Researcher: How does an antibody grip a mostly helical surface where lysines and histidines lie among acidic and greasy side chains? The target is a bacterial antibiotic biosynthesis monooxygenase.

Target sequence: MNNNTTSTQSKAPLRGLGVLEVAILNVKAGLSADFEIAFSEAQKIISSMEGYISHQLQKCVEVENKYILLVNWETLEAHTEGFRGSTAYQEWKKLLHHFYDPFPTVEHFTKVEG

Starting antibody Fv: VH: DVQLQESGPSLVKPSQTLSLTCSVTGDSITKDAWSWIRKFPGNRLEYMGYVYKTGVAYYNPSLKSRISITRDTSKNQYYLDLNSVTTEDTATYYCANWDLDYWGQGTLVTVSA VL: DIVLTQSPATLSVTPGNSVSLSCRASQSVNEMLHWYQQKSHESPRLLIKAASTLMSGIPSRFSGSGSGTDFTLSINSVETEDFGMYFCQQTYGEPPTFGGGTKLEIK

Modelled complex:
Amino acid sequence: MNNNTTSTQSKAPLRGLGVLEVAILNVKAGLSADFEIAFSEAQKIISSMEGYISHQLQKCVEVENKYILLVNWETLEAHTEGFRGSTAYQEWKKLLHHFYDPFPTVEHFTKVEG
Amino acid sequence: DVQLQESGPSLVKPSQTLSLTCSVTGDSITKDAWSWIRKFPGNRLEYMGYVYKTGVAYYNPSLKSRISITRDTSKNQYYLDLNSVTTEDTATYYCANWDLDYWGQGTLVTVSA
Amino acid sequence: DIVLTQSPATLSVTPGNSVSLSCRASQSVNEMLHWYQQKSHESPRLLIKAASTLMSGIPSRFSGSGSGTDFTLSINSVETEDFGMYFCQQTYGEPPTFGGGTKLEIK
């Protein structure tokens, strides 16, 4: 039986479900190495959250101190309500938010079928 | 047991730099993040920023070009510098920990010619 | 910035009666809404964390409720030491912001 389904369905990415969180991160000059160390600790927080599926932090080839954070969630609400509304998120902020200038805009995407 | 106490001048002239010290006892400032908050006449509160245990600081965007938050771990103190003040910066200034459950007593700073 | 609007601006109450203070956010802050008390000549004191968690040492007559955009601080049977200013604060968005406060005063 396929992991994405039973006769009653597995969930994300089970039925075209799942939401990709995307954030472009502009890290203050000179702090990228420190940011990557801090992120290696912070990722333990987000990866423990209900509804979390996976994440990637990728460094921009063209622009120094620029990253993209990609996080797959089972639902939009797992991120925007579950994580963002948790005390765990406050620790995430304490670890990471002082690295950014400007603060990132966070957007959410779903797969386009076809 | 964490205690915080603000100190610094109570009167600053316009265009000068407002400089305050927060002295922390009962814990090391290298273990947490430490904040500055101010309360304007009329009871409006503004979160100004924090310094993280590594010395890297976050600043409220409304203050970004004027504010600096630094620390001296050997004295267990952290500092607020606010440049180019005007009378609109007259406020009571508080230091506090990250969770905002420990606050200093506050210090009134008046900006006046 | 996320704007927090507190109402009423002033609330007059006879000790022994119960009151509710309102905080409305300009957008959802989920449960990341905190309540502070500030009495005359004192520093703010954290009463309620994350909408409804009563801090240690705070009397059980205080309670918080709400989620999203609408939040309430309730004081059951107001005592004379409860008079002062009450502020809400959100830590969902950046920067953190405070409401304009509600003054609780004796009727």

Modeller: The structures and binding effects here are all computed, not measured, and may be mistaken. Numbering runs sequentially along each chain. Residues marked heavy or light are the antibody's, and the rest are the target's. Each variant is compared with the template, the best design so far.

Researcher: Heavy Tyr50, in CDR-H2, packs against and hydrogen-bonds to the target's His98. What would you expect from changing tyrosine 50 to threonine?

Modeller: Expect much weaker binding, with no reliable pose. Threonine keeps a hydroxyl but probably lacks the reach and flat face to meet the histidine.

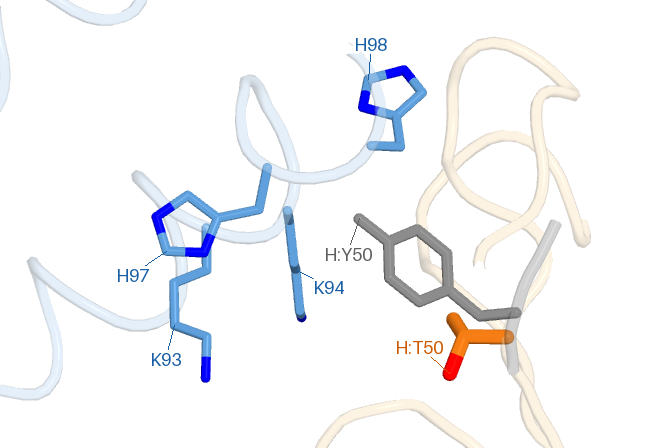
Heavy tyrosine 50 to threonine near Lys93, Lys94, His97 and His98, with the old side chain gray, the new orange and the target blue. Only one of the repeated predictions is pictured each time, with dashes for its possible hydrogen bonds; the description keeps to bonds found in a majority of the models.

Researcher: In CDR-H3, heavy Trp98 rests on Lys94, while heavy Asp99 has no steady contact, nor does light Pro96 in CDR-L3. Would heavy tryptophan 98 to phenylalanine, heavy aspartate 99 to glutamate and light proline 96 to aspartate together hurt?

Modeller: No, they should help, and this becomes the template. Heavy Phe98 packs on both Lys93 and Lys94. Heavy Glu99 forms a salt bridge with Lys94, and light Asp96 with Lys93, while light Glu94 lets go of Lys93 and His97. A ring against the lysine stems and acids at their tips plausibly suit this patch, though no single change can take the credit.

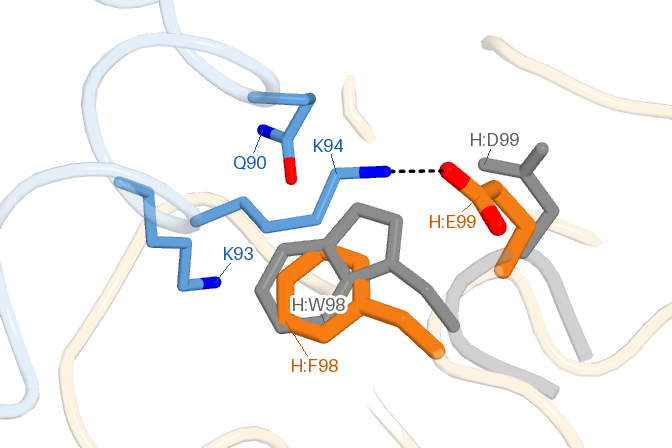
Heavy tryptophan 98 to phenylalanine and aspartate 99 to glutamate, with Gln90, Lys93 and Lys94.

Researcher: Heavy Ala57, in CDR-H2, hydrogen-bonds to Lys28 through its backbone. Light Asn30, in CDR-L1, touches Glu81 and Gly85 and bonds to the Glu81 backbone. Should I prioritize heavy alanine 57 to tryptophan with light asparagine 30 to leucine?

Modeller: No, predicted binding falls sharply, leaving no dependable complex. Either the large ring or the branched leucine might fit poorly.

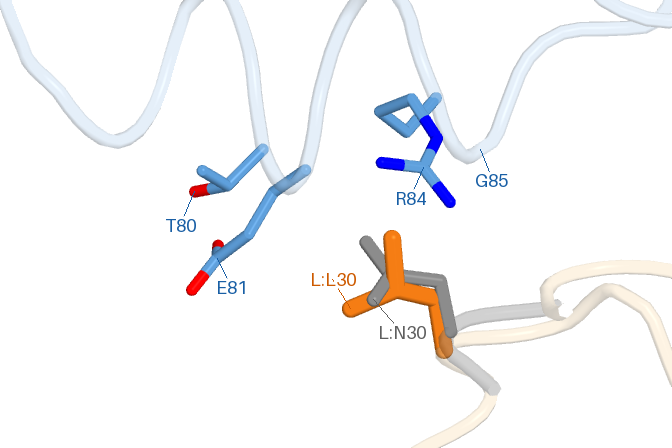
Light asparagine 30 to leucine, with Thr80, Glu81, Arg84 and Gly85.

Researcher: Light Thr91, in CDR-L3, hydrogen-bonds to Gln90 and, through its backbone, to Gln90 and Lys93. Say we change threonine 91 to serine. Gain, loss or no real change?

Modeller: No real change is predicted, so the template stays. Serine keeps those bonds, suggesting the methyl group is dispensable. Light Glu94 regains Lys93 and His97 without evident benefit.

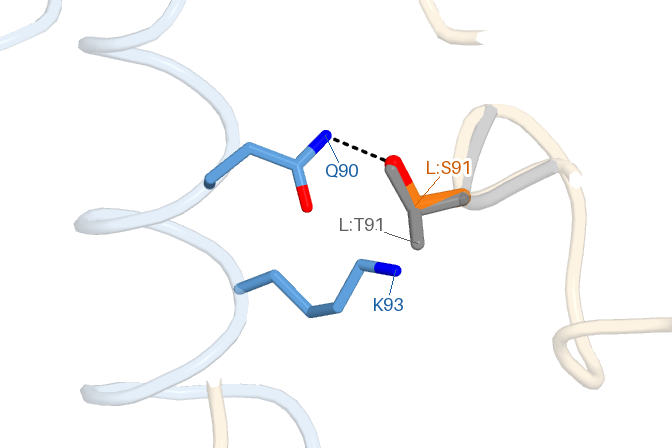
Light threonine 91 to serine, with Gln90 and Lys93.

Researcher: Nearby, light Gly93 only grazes Arg84. What would you expect from glycine 93 to alanine?

Modeller: Weaker binding, likely. Alanine also just brushes Arg84, and light Glu94 recovers bonds to Lys93 and His97, so contacts don't explain the loss. The loop may need glycine's flexibility.

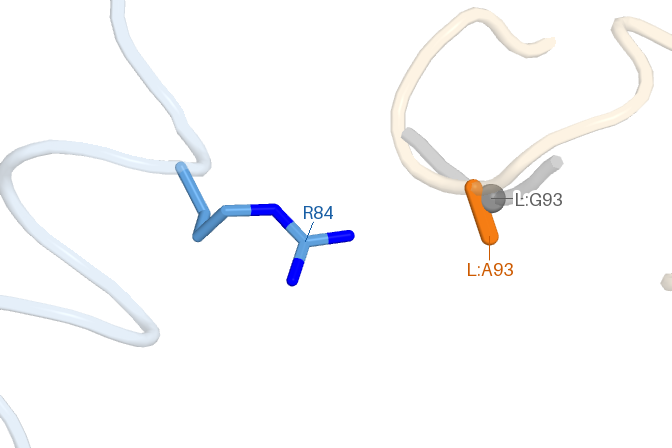
Light glycine 93 to alanine, with Arg84.

Researcher: In the template, heavy Tyr50 also bonds to the backbone of His98. Would tyrosine 50 to lysine hurt?

Modeller: Yes, it's predicted to hurt badly, and no convincing pose emerges. Lysine has length but no ring, and its charge may be unwelcome near the target's lysines.

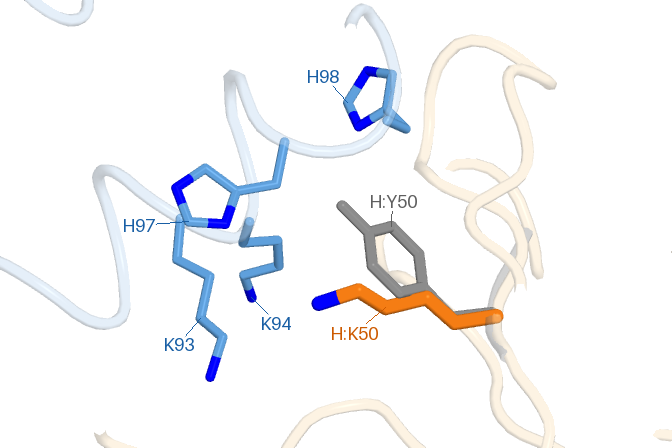
Heavy tyrosine 50 to lysine, overlaid on the template's pose, with Lys93, Lys94, His97 and His98.

Researcher: Heavy Phe98 lies against Lys93 and Lys94, light Met32 in CDR-L1 covers Gly85, Ser86 and Gln90, and light Asp96 pairs with Lys93. Should I prioritize heavy phenylalanine 98 to tyrosine, light methionine 32 to leucine and light aspartate 96 to isoleucine together?

Modeller: No, computed binding falls. Heavy Tyr98 keeps only Lys94, light Leu32 only Gly85, and light Ile96 has no steady partner. Light Glu94 picks up Lys93 again, but the thinner packing and lost aspartate may outweigh that.

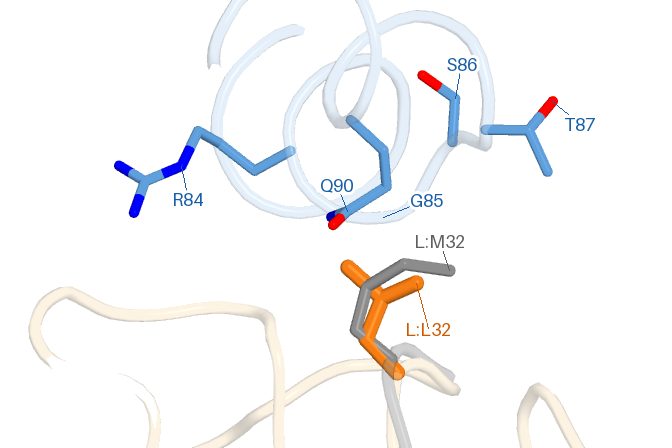
Light methionine 32 to leucine, with Arg84, Gly85, Ser86, Thr87 and Gln90.

Researcher: Heavy Ala33, in CDR-H1, touches Lys94, heavy Ala57 bonds to Lys28, and heavy Tyr58 leans on His98. Say we change alanine 33 to glycine, alanine 57 to serine and tyrosine 58 to isoleucine. Gain or loss?

Modeller: A large predicted loss, with the placement left uncertain. Removing a ring from His98 and a methyl from Lys94 could both contribute.

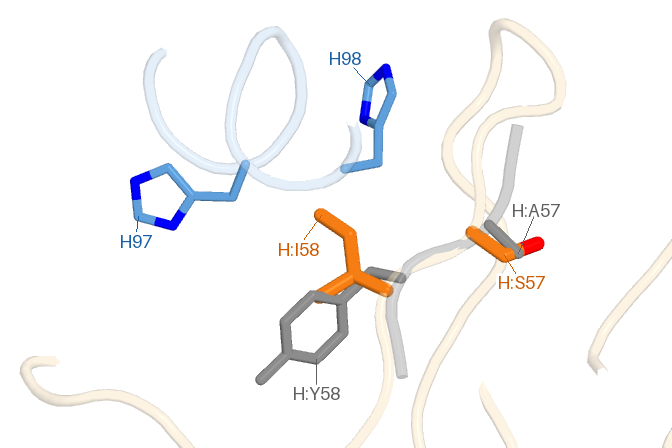
Heavy tyrosine 58 to isoleucine and alanine 57 to serine, overlaid on the template's pose, with His97 and His98.

Researcher: Heavy Tyr50 holds His98, heavy Tyr52 spans Lys94, Leu95 and His98, and heavy Phe98 meets Lys93 and Lys94. What would you expect from tyrosine 50 to tryptophan, tyrosine 52 to serine and phenylalanine 98 to valine?

Modeller: Expect far weaker binding and no trustworthy pose. Two rings vanish and another grows, probably spoiling the fit along this helix, though I can't apportion the damage.

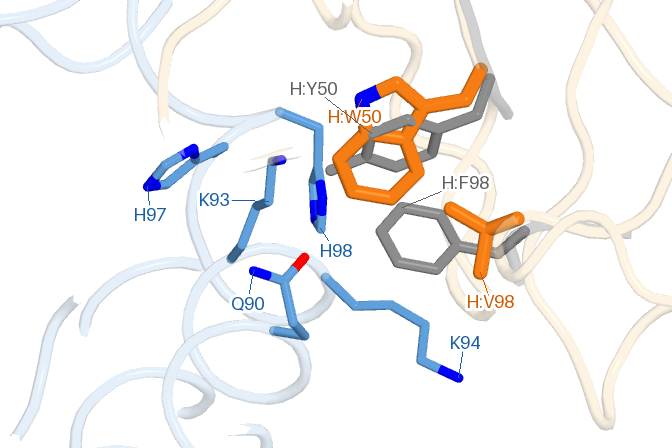
Heavy tyrosine 50 to tryptophan and phenylalanine 98 to valine, overlaid on the template's pose, with Gln90, Lys93, Lys94, His97 and His98.

Researcher: Heavy Asp32 forms a salt bridge with Lys94, and heavy Ala57 bonds to Lys28. Light Tyr92 packs on Arg84 and hydrogen-bonds to it and to the Thr80 backbone. Would heavy aspartate 32 to arginine, heavy alanine 57 to phenylalanine and light tyrosine 92 to phenylalanine hurt?

Modeller: Yes, severely, by prediction, and the antibody finds no clear seat. Reversing the charge beside Lys94 is a natural suspect, but the added bulk and missing hydroxyl could also matter.

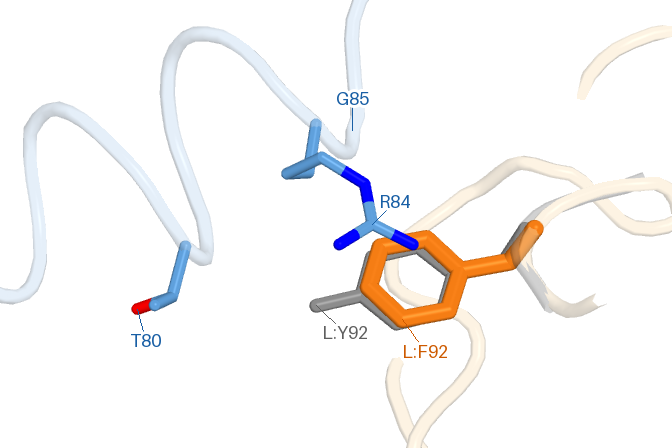
Light tyrosine 92 to phenylalanine, overlaid on the template's pose, with Thr80, Arg84 and Gly85.

Researcher: Light Met32 lies across Gly85, Ser86 and Gln90. Should I prioritize methionine 32 to threonine on its own?

Modeller: No particular reason to, since predicted binding is about the same. Threonine hydrogen-bonds to the Arg84 backbone, perhaps offsetting the lost packing. The template keeps methionine.

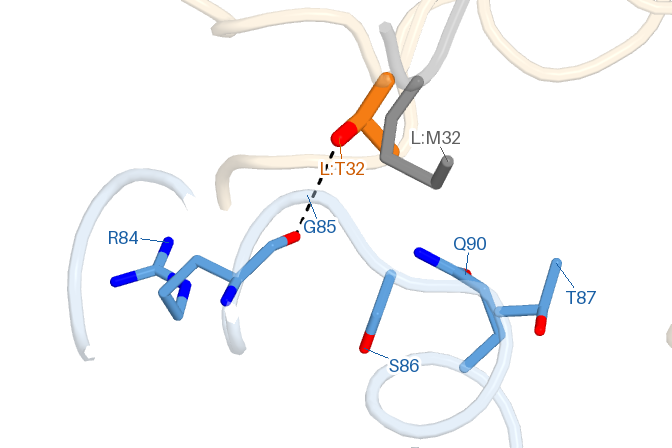
Light methionine 32 to threonine, with Arg84, Gly85, Ser86, Thr87 and Gln90.

Researcher: Heavy Phe98 sits against Lys93 and Lys94. Say we change phenylalanine 98 to lysine. Which way does binding go?

Modeller: Toward a steep predicted loss, without a credible pose. A positive charge replaces the ring beside two lysines, likely adding repulsion to lost packing.

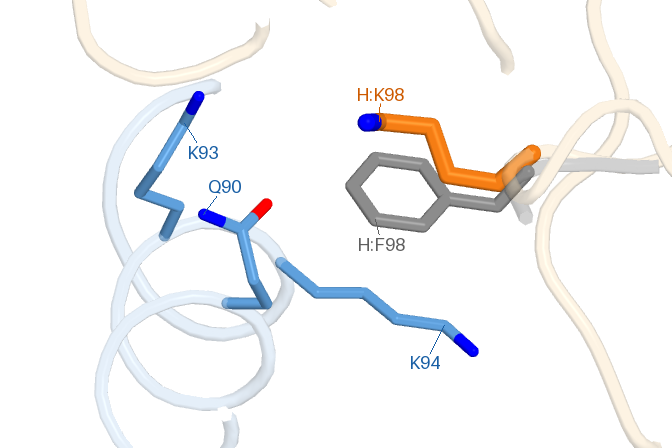
Heavy phenylalanine 98 to lysine, with Gln90, Lys93 and Lys94.

Researcher: Heavy Ala33 touches Lys94, heavy Tyr50 holds His98, and heavy Phe98 contacts Lys93 and Lys94. What would you expect from alanine 33 to methionine, tyrosine 50 to asparagine and phenylalanine 98 to leucine?

Modeller: Much weaker binding, likely, with no settled complex. Losing heavy Tyr50 may be enough, given the earlier single changes, so this says little about methionine or leucine.

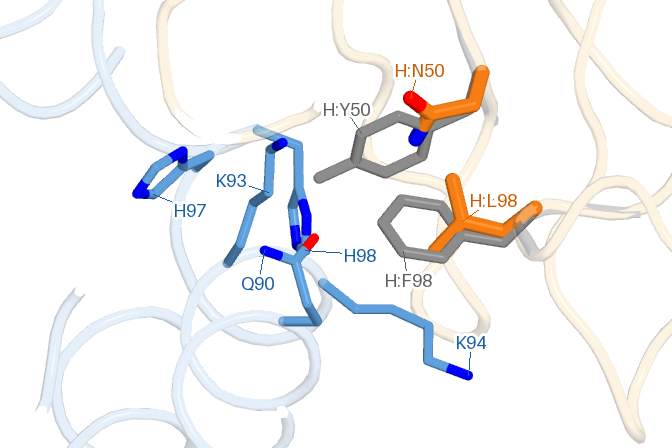
Heavy tyrosine 50 to asparagine and phenylalanine 98 to leucine, overlaid on the template's pose, with Gln90, Lys93, Lys94, His97 and His98.

Researcher: Would heavy phenylalanine 98 to proline, at that same contact with Lys93 and Lys94, hurt?

Modeller: Yes, it's predicted to hurt greatly, and the pose becomes unreliable. Proline adds no charge, so the missing aromatic face or a distorted CDR-H3 is the likelier cause.

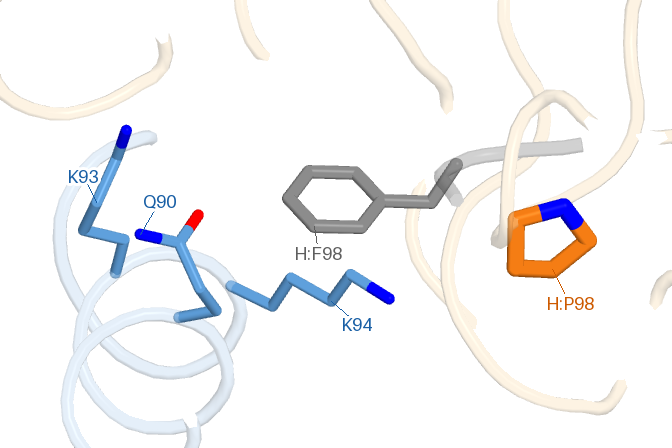
Heavy phenylalanine 98 to proline, with Gln90, Lys93 and Lys94.

Researcher: Heavy Val56 nestles against Leu31 and His98, next to heavy Ala57 and its bond to Lys28. Should I prioritize valine 56 to asparagine with alanine 57 to glutamine?

Modeller: No, modelled binding drops steeply, with no firm placement. A polar amide probably suits Leu31 poorly, though the glutamine may share the blame.

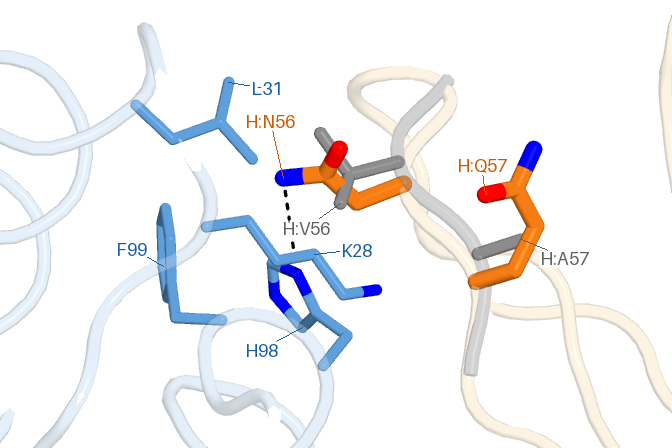
Heavy valine 56 to asparagine and alanine 57 to glutamine, with Lys28, Leu31, His98 and Phe99.

Researcher: Neither heavy Ile29 in CDR-H1 nor light Thr53 in CDR-L2 steadily touches the target. Say we change heavy isoleucine 29 to valine and light threonine 53 to glutamate. Gain, loss or neither?

Modeller: A predicted gain, and this becomes the template. Neither new residue makes steady contact, so the interface doesn't explain it. Loop shape or longer-range electrostatics might.

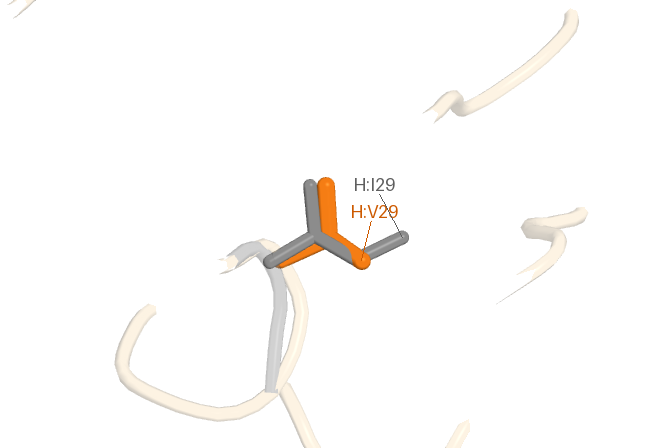
Heavy isoleucine 29 to valine, with no target residue close enough to draw.

Researcher: In this template, light Asn30 rests against Glu81 and Gly85. What would you expect from asparagine 30 to alanine?

Modeller: Expect stronger binding, probably, so this change is kept. Alanine only skims Thr80, Glu81 and Gly85. A small side chain may let the loop settle more easily here, which would also fit the earlier variant containing leucine.

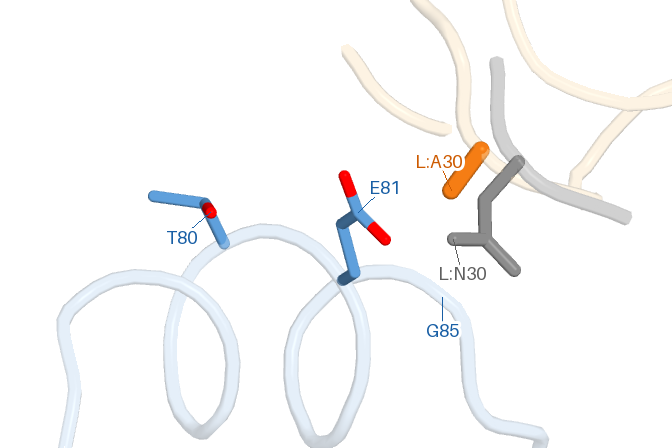
Light asparagine 30 to alanine, with Thr80, Glu81 and Gly85.

Researcher: Which design comes out best overall?

Modeller: That one, with a confidently modelled interface and far better predicted binding than the start. It carries heavy Val29, Phe98 and Glu99, and light Ala30, Glu53 and Asp96.

Final sequence: VH: DVQLQESGPSLVKPSQTLSLTCSVTGDSVTKDAWSWIRKFPGNRLEYMGYVYKTGVAYYNPSLKSRISITRDTSKNQYYLDLNSVTTEDTATYYCANFELDYWGQGTLVTVSA VL: DIVLTQSPATLSVTPGNSVSLSCRASQSVAEMLHWYQQKSHESPRLLIKAASELMSGIPSRFSGSGSGTDFTLSINSVETEDFGMYFCQQTYGEPDTFGGGTKLEIK

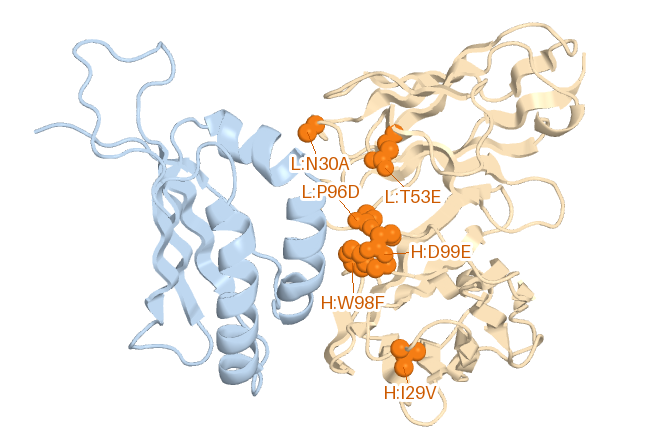
The final complex, with the target pale blue, the antibody pale orange and side chains that differ from the start as orange spheres.

Researcher: What does this target want from a binder?

Modeller: The predictions favor rings and acids around Lys93, Lys94 and His98. Heavy Tyr50 and Phe98 have the clearest support from single changes, and heavy Tyr52, Val56 and Tyr58 complete the packing around His98. Heavy Asp32 and Glu99 pair with Lys94, although that glutamate also lies near the like-charged Glu91. Light Glu94 and Asp96 pair with Lys93, and heavy Lys64 with Asp101.

On the light chain, they favor alanine at 30, glycine at 93 and a small hydroxyl side chain at 91, with Tyr92 retained against Arg84. Light 32 accepts methionine or threonine.

They argue against removing the central rings or putting positive charge near the target's lysines. Heavy Ala57 is safest left alone, since every variant replacing it fares badly in prediction, though always alongside other changes.